An arginine near the end of a helix marks this site on a HEAT repeat protein from Myxococcaceae, its long, charged side chain set among leucines and glycines. The binder is a helical minibinder of 93 residues.

Target sequence: MLCAVLLASSGGLARMHTTPTSEPPITTGAPSPGSDVQAQVLALLEDPRNAASPEAEWKRLGPAAVPVLSELVMNPSAPPYRRTRAVSSLALVDPTGAAMPLQKVLEDAKAPAEVRASAAGALGLCLGLDAIPTLISRLEDRESEVREAVAVALGRLGGKEARQALEDRLPLEERALVREALQRGLTLVEP

Starting binder: MTKKEIKEELEEVVDELEEMFSYLDSLPEIDNETLKEFGLESPKPFYFYSEQLYFLLQMAEMKGFKKLEKQIKRVTKIMERVIIRAFKQIEKN

Predicted starting complex, target first:
Amino acid sequence: MLCAVLLASSGGLARMHTTPTSEPPITTGAPSPGSDVQAQVLALLEDPRNAASPEAEWKRLGPAAVPVLSELVMNPSAPPYRRTRAVSSLALVDPTGAAMPLQKVLEDAKAPAEVRASAAGALGLCLGLDAIPTLISRLEDRESEVREAVAVALGRLGGKEARQALEDRLPLEERALVREALQRGLTLVEP
Amino acid sequence: MTKKEIKEELEEVVDELEEMFSYLDSLPEIDNETLKEFGLESPKPFYFYSEQLYFLLQMAEMKGFKKLEKQIKRVTKIMERVIIRAFKQIEKN
């Protein structure tokens, strides 16, 4: 069973450099903005095709989706699978703003293990090498699923510090699946 | 959507992922042209495919689609093999 320990990223997080060249059209009968945006966010999070094409849909919703996603990430009453989807979507839509809530969730021992594991992967996407100190500190998380995700995230980020941390943790790790994740991380950092 | 319609939509998505990752897994090597063709030039797309497969598995488990659960687990293992080979090529760049 492979959960949120795998790493992937979308290439569609490019900064917007558009300069408006025309007047926006005036529209009447605009939909109810708050509840409509929330419903559309939830529909996207439940869409089985989300990873394949969600960037255009998030762009269509615009920045109003960001506070909805952030609230879902931090909502202990939301189902864990929805929180993990909100984690990855927030990292995609607002990578600079996502870093703080993702770090907070990853460090929150009361958050479900699968949400913390997803946050580890997403934090690497948002901060790059700057995530390494936080990720290293989570190699000792109580939940093996989180340690697996952190190991893979460090392996993907690479670098001397990540390699050293994976090598140092491997002899201490007693769980077979976590040892396998540490080995995969070391494989990913190999020159 | 009915339960039947949900199952068919999930099956279609999983079949597409299986086709793609099985093709990539079958290649003797994954070169830069292949990475570019599939939009896999960085680790980020693999993060999102992993999250998608996790979501699909959770949905299949919740709905009791046992055959689909087995298929998703198989596709996940195929993707894991592809990731290792793809990351080796990405790191050469």

Every structure here is computed, and every effect comes from comparing predicted interfaces, with nothing measured. Each variant makes one or more swaps in the best binder so far, the incumbent, and is judged against it. The first incumbent is the starting binder, which cannot be placed on the target with confidence.

For the p.Met59Val variant, predicted binding to the target deteriorates. The swap puts a short, branched side chain in place of a flexible one in binder helix 3. Valine suits helices less well, but neither form docks reliably enough to show a cause. Met59 stays.

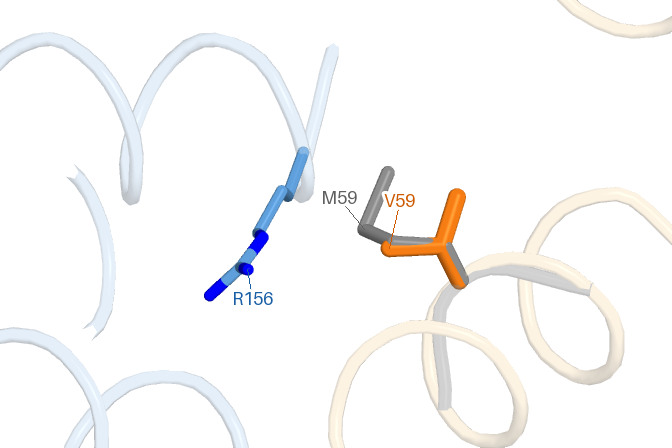
The p.Met59Val swap near target Arg156, with the old binder laid onto the new pose, the old side chain gray, the new one orange and target residues blue. In every panel, a dashed line is a polar contact in that particular model; the text follows the consensus of the predictions, so the two can differ.

With p.Gln52Met, the modelled hold of the binder on the target loosens. This helix 3 position trades a hydrogen-bonding amide for a nonpolar thioether. Its partners are uncertain before and after, and Gln52 is kept.

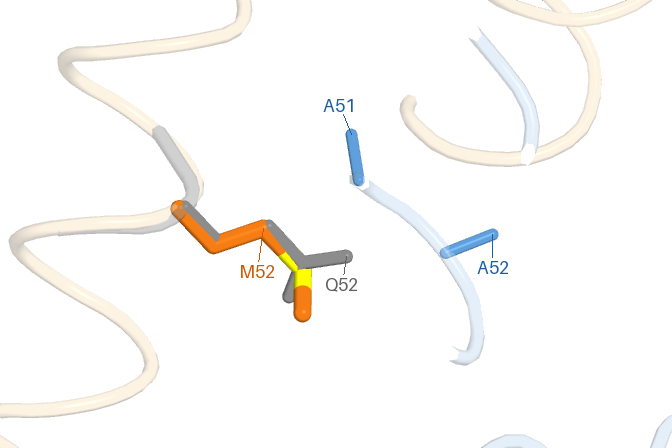
The p.Gln52Met swap beside target Ala51 and Ala52, with the old binder superposed on the new pose.

The variant pairing p.Val13Lys with p.Glu16Gln underperforms the incumbent in predicted binding. Both swaps make helix 1 more positive, but their effects cannot be separated, and no dependable pose explains them. Neither is retained.

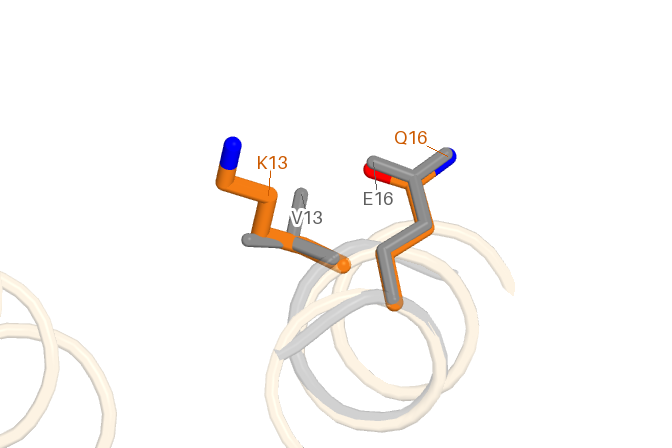
The p.Val13Lys and p.Glu16Gln swaps, with the binders overlaid and no target residue close enough to draw.

The prediction is that p.Phe48Ile weakens binding. A flat aromatic ring in helix 3 gives way to a smaller, branched group. Packing surface may be lost, though the placement is too uncertain to tell. Phe48 remains.

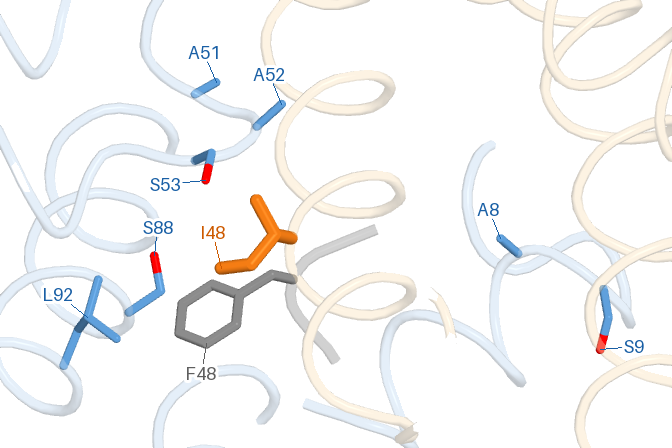
The p.Phe48Ile swap among target residues including Ala51, Ser88 and Leu92.

With p.Met79Ile, computed binding goes down. The side chain, in helix 4, stays hydrophobic but becomes stiffer. No trustworthy contacts account for the decline, and the swap is dropped.

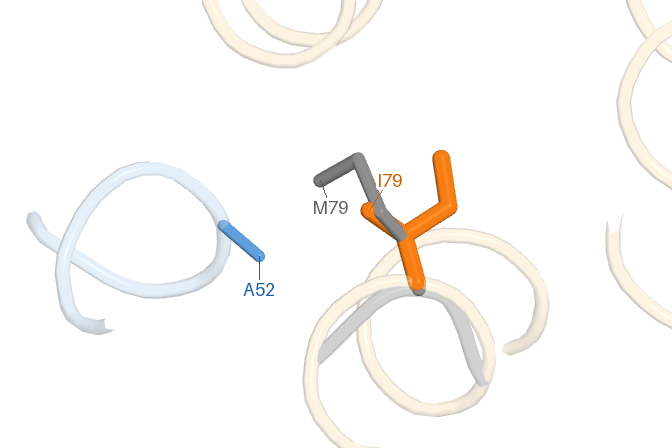
The p.Met79Ile swap near target Ala52, with the binders overlaid.

Weaker binding is computed for p.Pro43Leu together with p.Phe48Tyr. Within helix 3, one swap frees the backbone from proline's ring and the other adds a hydroxyl to an aromatic side chain. The pose remains unsettled, neither swap can be singled out, and the starting binder stands.

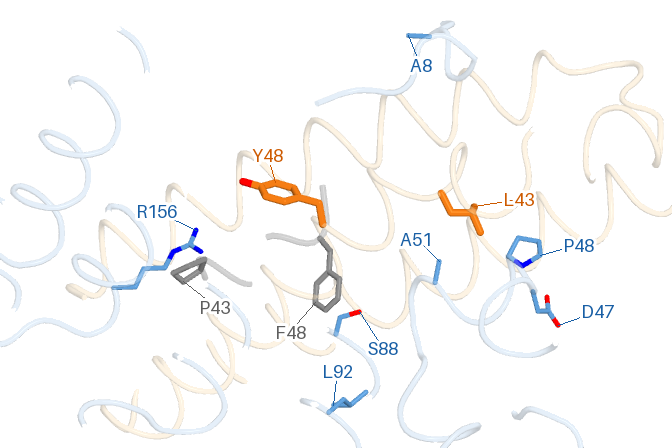
The p.Pro43Leu and p.Phe48Tyr swaps with target residues including Pro48, Ser88, Leu92 and Arg156.

For the p.Tyr47Phe variant, binding is expected to deteriorate. Only a hydroxyl is removed from this helix 3 residue, which suggests that the group is useful, although neither pose is firm enough to identify a partner. Tyr47 is kept.

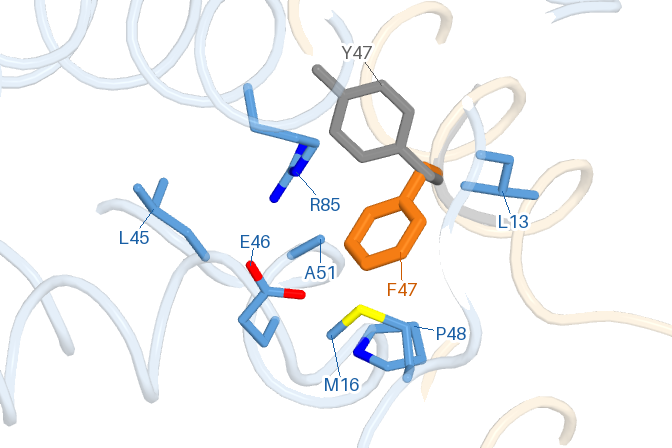
The p.Tyr47Phe swap near target Leu45, Pro48, Ala51 and Arg85, with the binders overlaid.

With p.Glu91Arg, the binder's predicted hold tightens greatly. A confident pose emerges, in which Arg91, at the end of binder helix 4, hydrogen-bonds to the backbone of target Gly155, Arg156 and Leu188 and rests against target Pro191. Target helices end here, and such ends expose carbonyl oxygens. Arginine can donate hydrogen bonds to them where glutamate cannot, a likely reason for the gain. This variant becomes the incumbent.

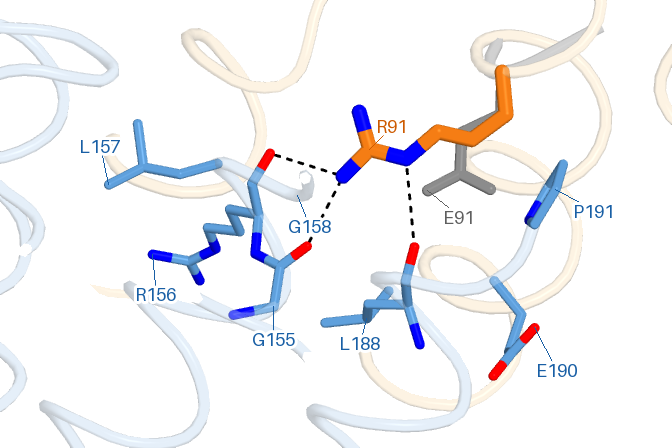
The p.Glu91Arg swap with target residues including Gly155, Arg156, Leu188 and Pro191.

The p.Arg91Gly variant falls far short of the incumbent in modelled binding. Glycine has no side chain to reach the target's backbone or its Pro191, so those contacts vanish and the binder shifts. Mere absence of glutamate's charge is apparently not enough, and Arg91 stays.

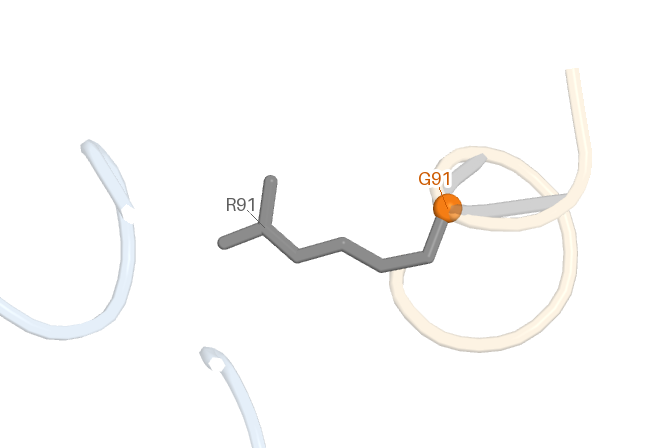
The p.Arg91Gly swap, with the binders overlaid and no target residue within drawing distance.

The expectation is that p.Glu16Asp leaves binding about the same. Glu16 in helix 1 only grazes target Arg49, and the shorter aspartate makes no lasting contact. Although the pose moves, that marginal touch seems to be worth little. The incumbent keeps Glu16.

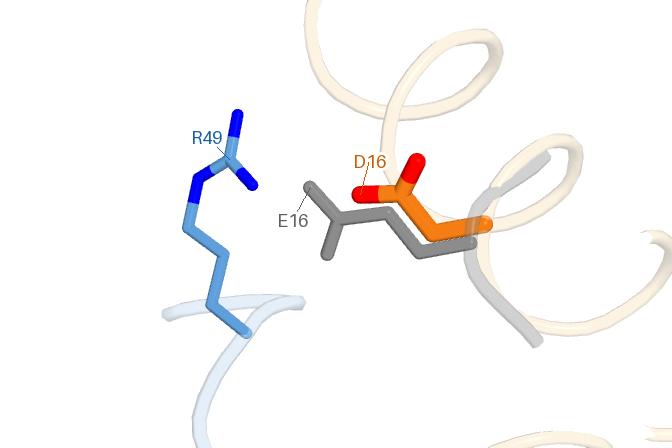
The p.Glu16Asp swap beside target Arg49.

With p.Lys44Tyr and p.Phe87Asp, predicted binding goes down sharply. In helix 3, tyrosine still leans on target Leu125 but loses lysine's salt bridge to target Glu55. In helix 4, Phe87 lies against target Arg156 and Leu188, whereas aspartate scarcely reaches the leucine. The binder also shifts. The lost ion pair, the lost nonpolar cover or both could be responsible, and both swaps are discarded.

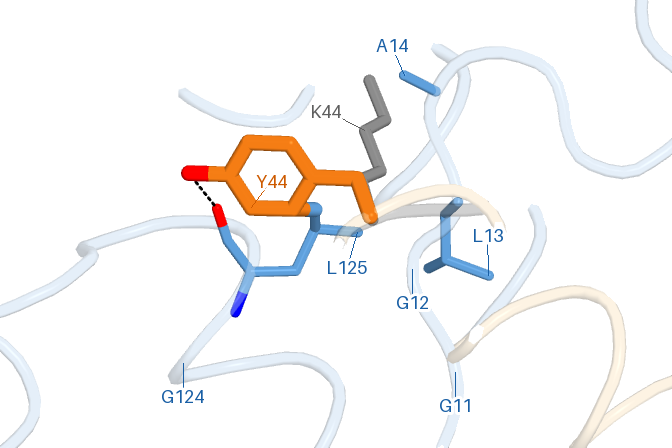
The p.Lys44Tyr swap near target Leu13, Gly124 and Leu125, with the binders overlaid.

Tighter binding is computed for p.Tyr54Lys with p.Glu80Arg. Tyr54 in helix 3 rests on target Glu114, while the lysine only brushes target Ser118. The pose adjusts, and binder Gln58 gains a hydrogen bond to that same Glu114. In helix 4, Glu80 has no regular partner, but Arg80 lies against target Arg184 despite their like charges. Arginines can stack, and removing the tyrosine may make room for Gln58, but neither swap can be credited alone. Both enter the incumbent.

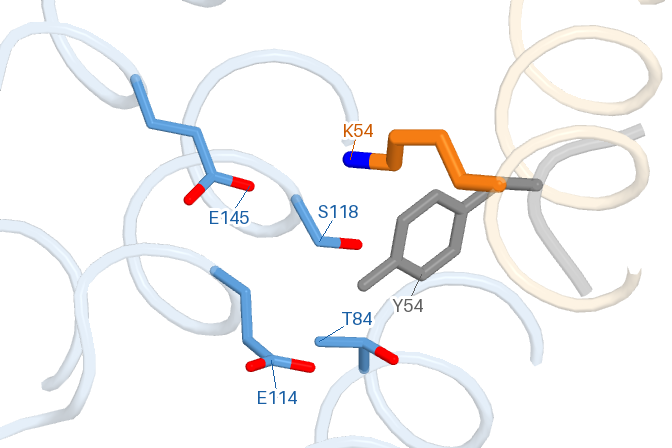
The p.Tyr54Lys swap with target Thr84, Glu114, Ser118 and Glu145.

For the variant carrying p.Met20Lys and p.Gln52Phe, modelled binding deteriorates. Position 20 in helix 1 exchanges a faint touch on target Ala4 for equally faint ones on target Val5, Leu6 and Ser9. Binder Gln52 contacts target Ala51 and hydrogen-bonds to the backbone of target Pro48; phenylalanine covers target Ala51 and Ala52 but cannot make that bond. As the pose shifts, binder Val13 also leaves target Pro48 and Arg49. A poorer fit to this loop may explain the result, and neither swap is kept.

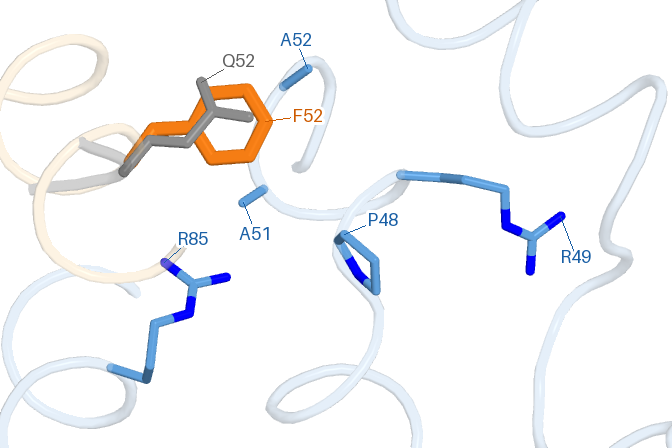
The p.Gln52Phe swap with target Pro48, Arg49, Ala51, Ala52 and Arg85.

With p.Lys44Arg, the computed hold is essentially unchanged. In the present pose, either side chain lies against target Leu125 without a salt bridge. Their long aliphatic stems presumably serve equally well, and Lys44 remains.

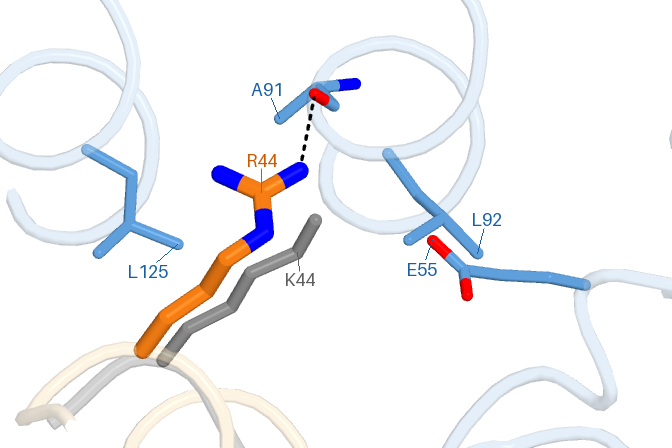
The p.Lys44Arg swap with target Glu55, Ala91, Leu92 and Leu125.

The variant combining p.Lys54Leu and p.Arg91Thr greatly underperforms the incumbent in predicted binding. Leucine gives up a light contact with target Ser118, and threonine loses arginine's backbone hydrogen bonds and its contact with target Pro191. The binder moves, drawing its Leu56 off target Pro48. Given the glycine variant, losing Arg91 is the likelier cause, though Leu54 may contribute. The incumbent stands.

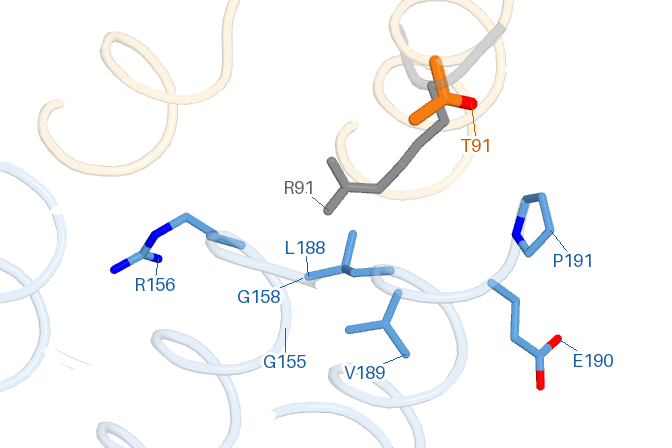
The p.Arg91Thr swap with target residues including Gly155, Arg156, Leu188 and Pro191.

The prediction is that p.Phe38Leu weakens binding severely. Phe38 in helix 2 sits against Cys3 near the target's amino terminus, whereas leucine merely skims target Ala4 and Ser9. Aromatic rings pair well with sulfur, and this one may also brace the binder's fold, but the contacts alone hardly explain so large an effect. Phe38 stays.

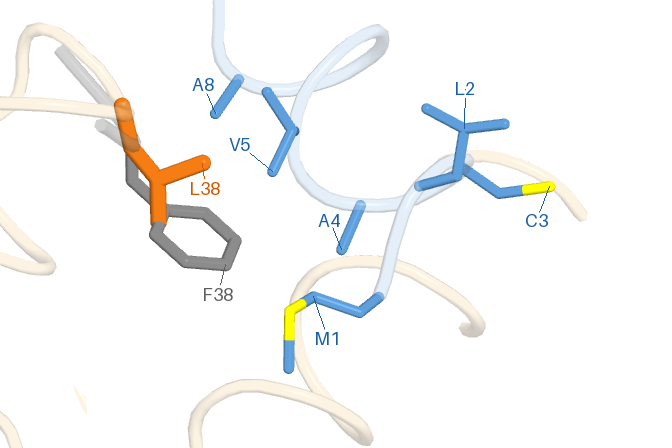
The p.Phe38Leu swap with target residues including Met1, Cys3, Ala4 and Ala8.

With p.Ile83Glu, modelled binding goes up. Isoleucine in helix 4 contacts target Leu188; glutamate preserves that contact and adds a salt bridge to target Arg156. That arginine also gains a hydrogen bond from binder Ser50 while losing contact with binder Tyr47. Glutamate plausibly suits this mixed surface by offering methylenes to the leucine and a carboxylate to the arginine. The swap joins the incumbent.

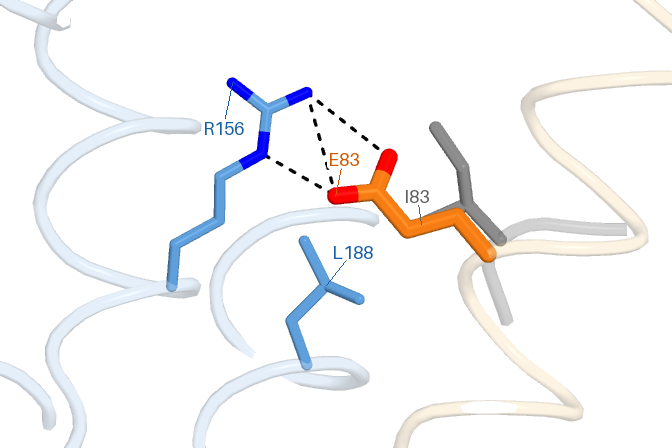
The p.Ile83Glu swap with target Arg156 and Leu188.

Essentially unaltered binding is computed for p.Val13Leu. Valine in helix 1 just reaches target Arg49, while the longer leucine settles on both Pro48 and Arg49 of that loop. In the shifted pose, binder Lys88 meets target Pro191 and binder Arg91 adds a hydrogen bond to the backbone of target Val189, but binder Phe55 parts from target Tyr81. Gains and losses may cancel, and Val13 is retained.

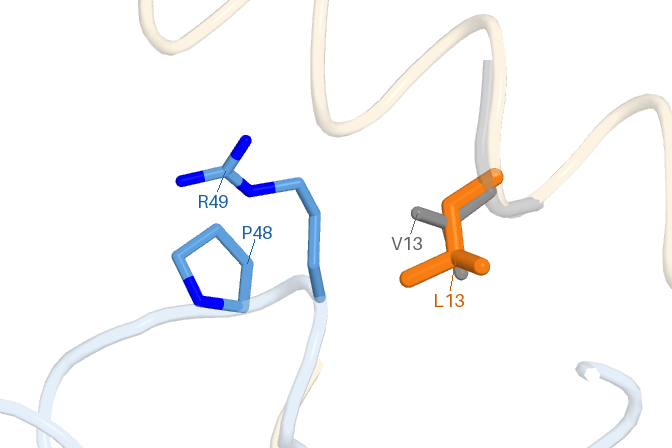
The p.Val13Leu swap with target Pro48 and Arg49.

The best design overall carries p.Tyr54Lys, p.Glu80Arg, p.Ile83Glu and p.Glu91Arg. Its interface is confidently modelled, and its predicted binding far exceeds that of the start.

Final binder: MTKKEIKEELEEVVDELEEMFSYLDSLPEIDNETLKEFGLESPKPFYFYSEQLKFLLQMAEMKGFKKLEKQIKRVTKIMRRVEIRAFKQIRKN

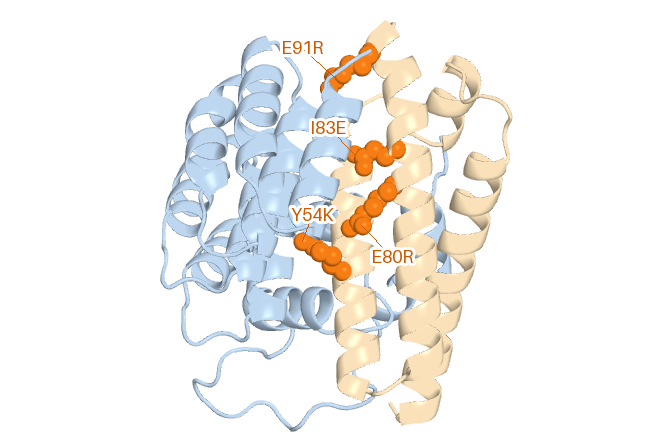
The whole final complex, with the target pale blue, the binder pale orange and side chains that differ from the start as orange spheres.

The predictions favor a binder that surrounds target Arg156 and Leu188 with complementary chemistry. Binder position 91 calls for arginine to bond with the backbone at the target's helix ends, and position 83 for glutamate to pair with Arg156. Binder Phe87 supplies nonpolar cover and Ser50 a hydrogen bond. Lys54 and Arg80 are favored as a pair, so a nearby like charge need not rule out a swap.

Elsewhere the models prefer to keep aromatic side chains: binder Phe38 on target Cys3, binder Phe48 on target Leu92 and Leu125, and binder Tyr47, which also hydrogen-bonds to target Ser118. Glutamine at binder position 52 appears to suit the backbone of target Pro48. Conservative swaps are tolerated at binder positions 13, 16 and 44. The changes to avoid, by these predictions, are a short or acidic residue at 91, aliphatic replacements at 38 or 48, removal of the hydroxyl at 47, and aspartate at 87 combined with tyrosine at 44.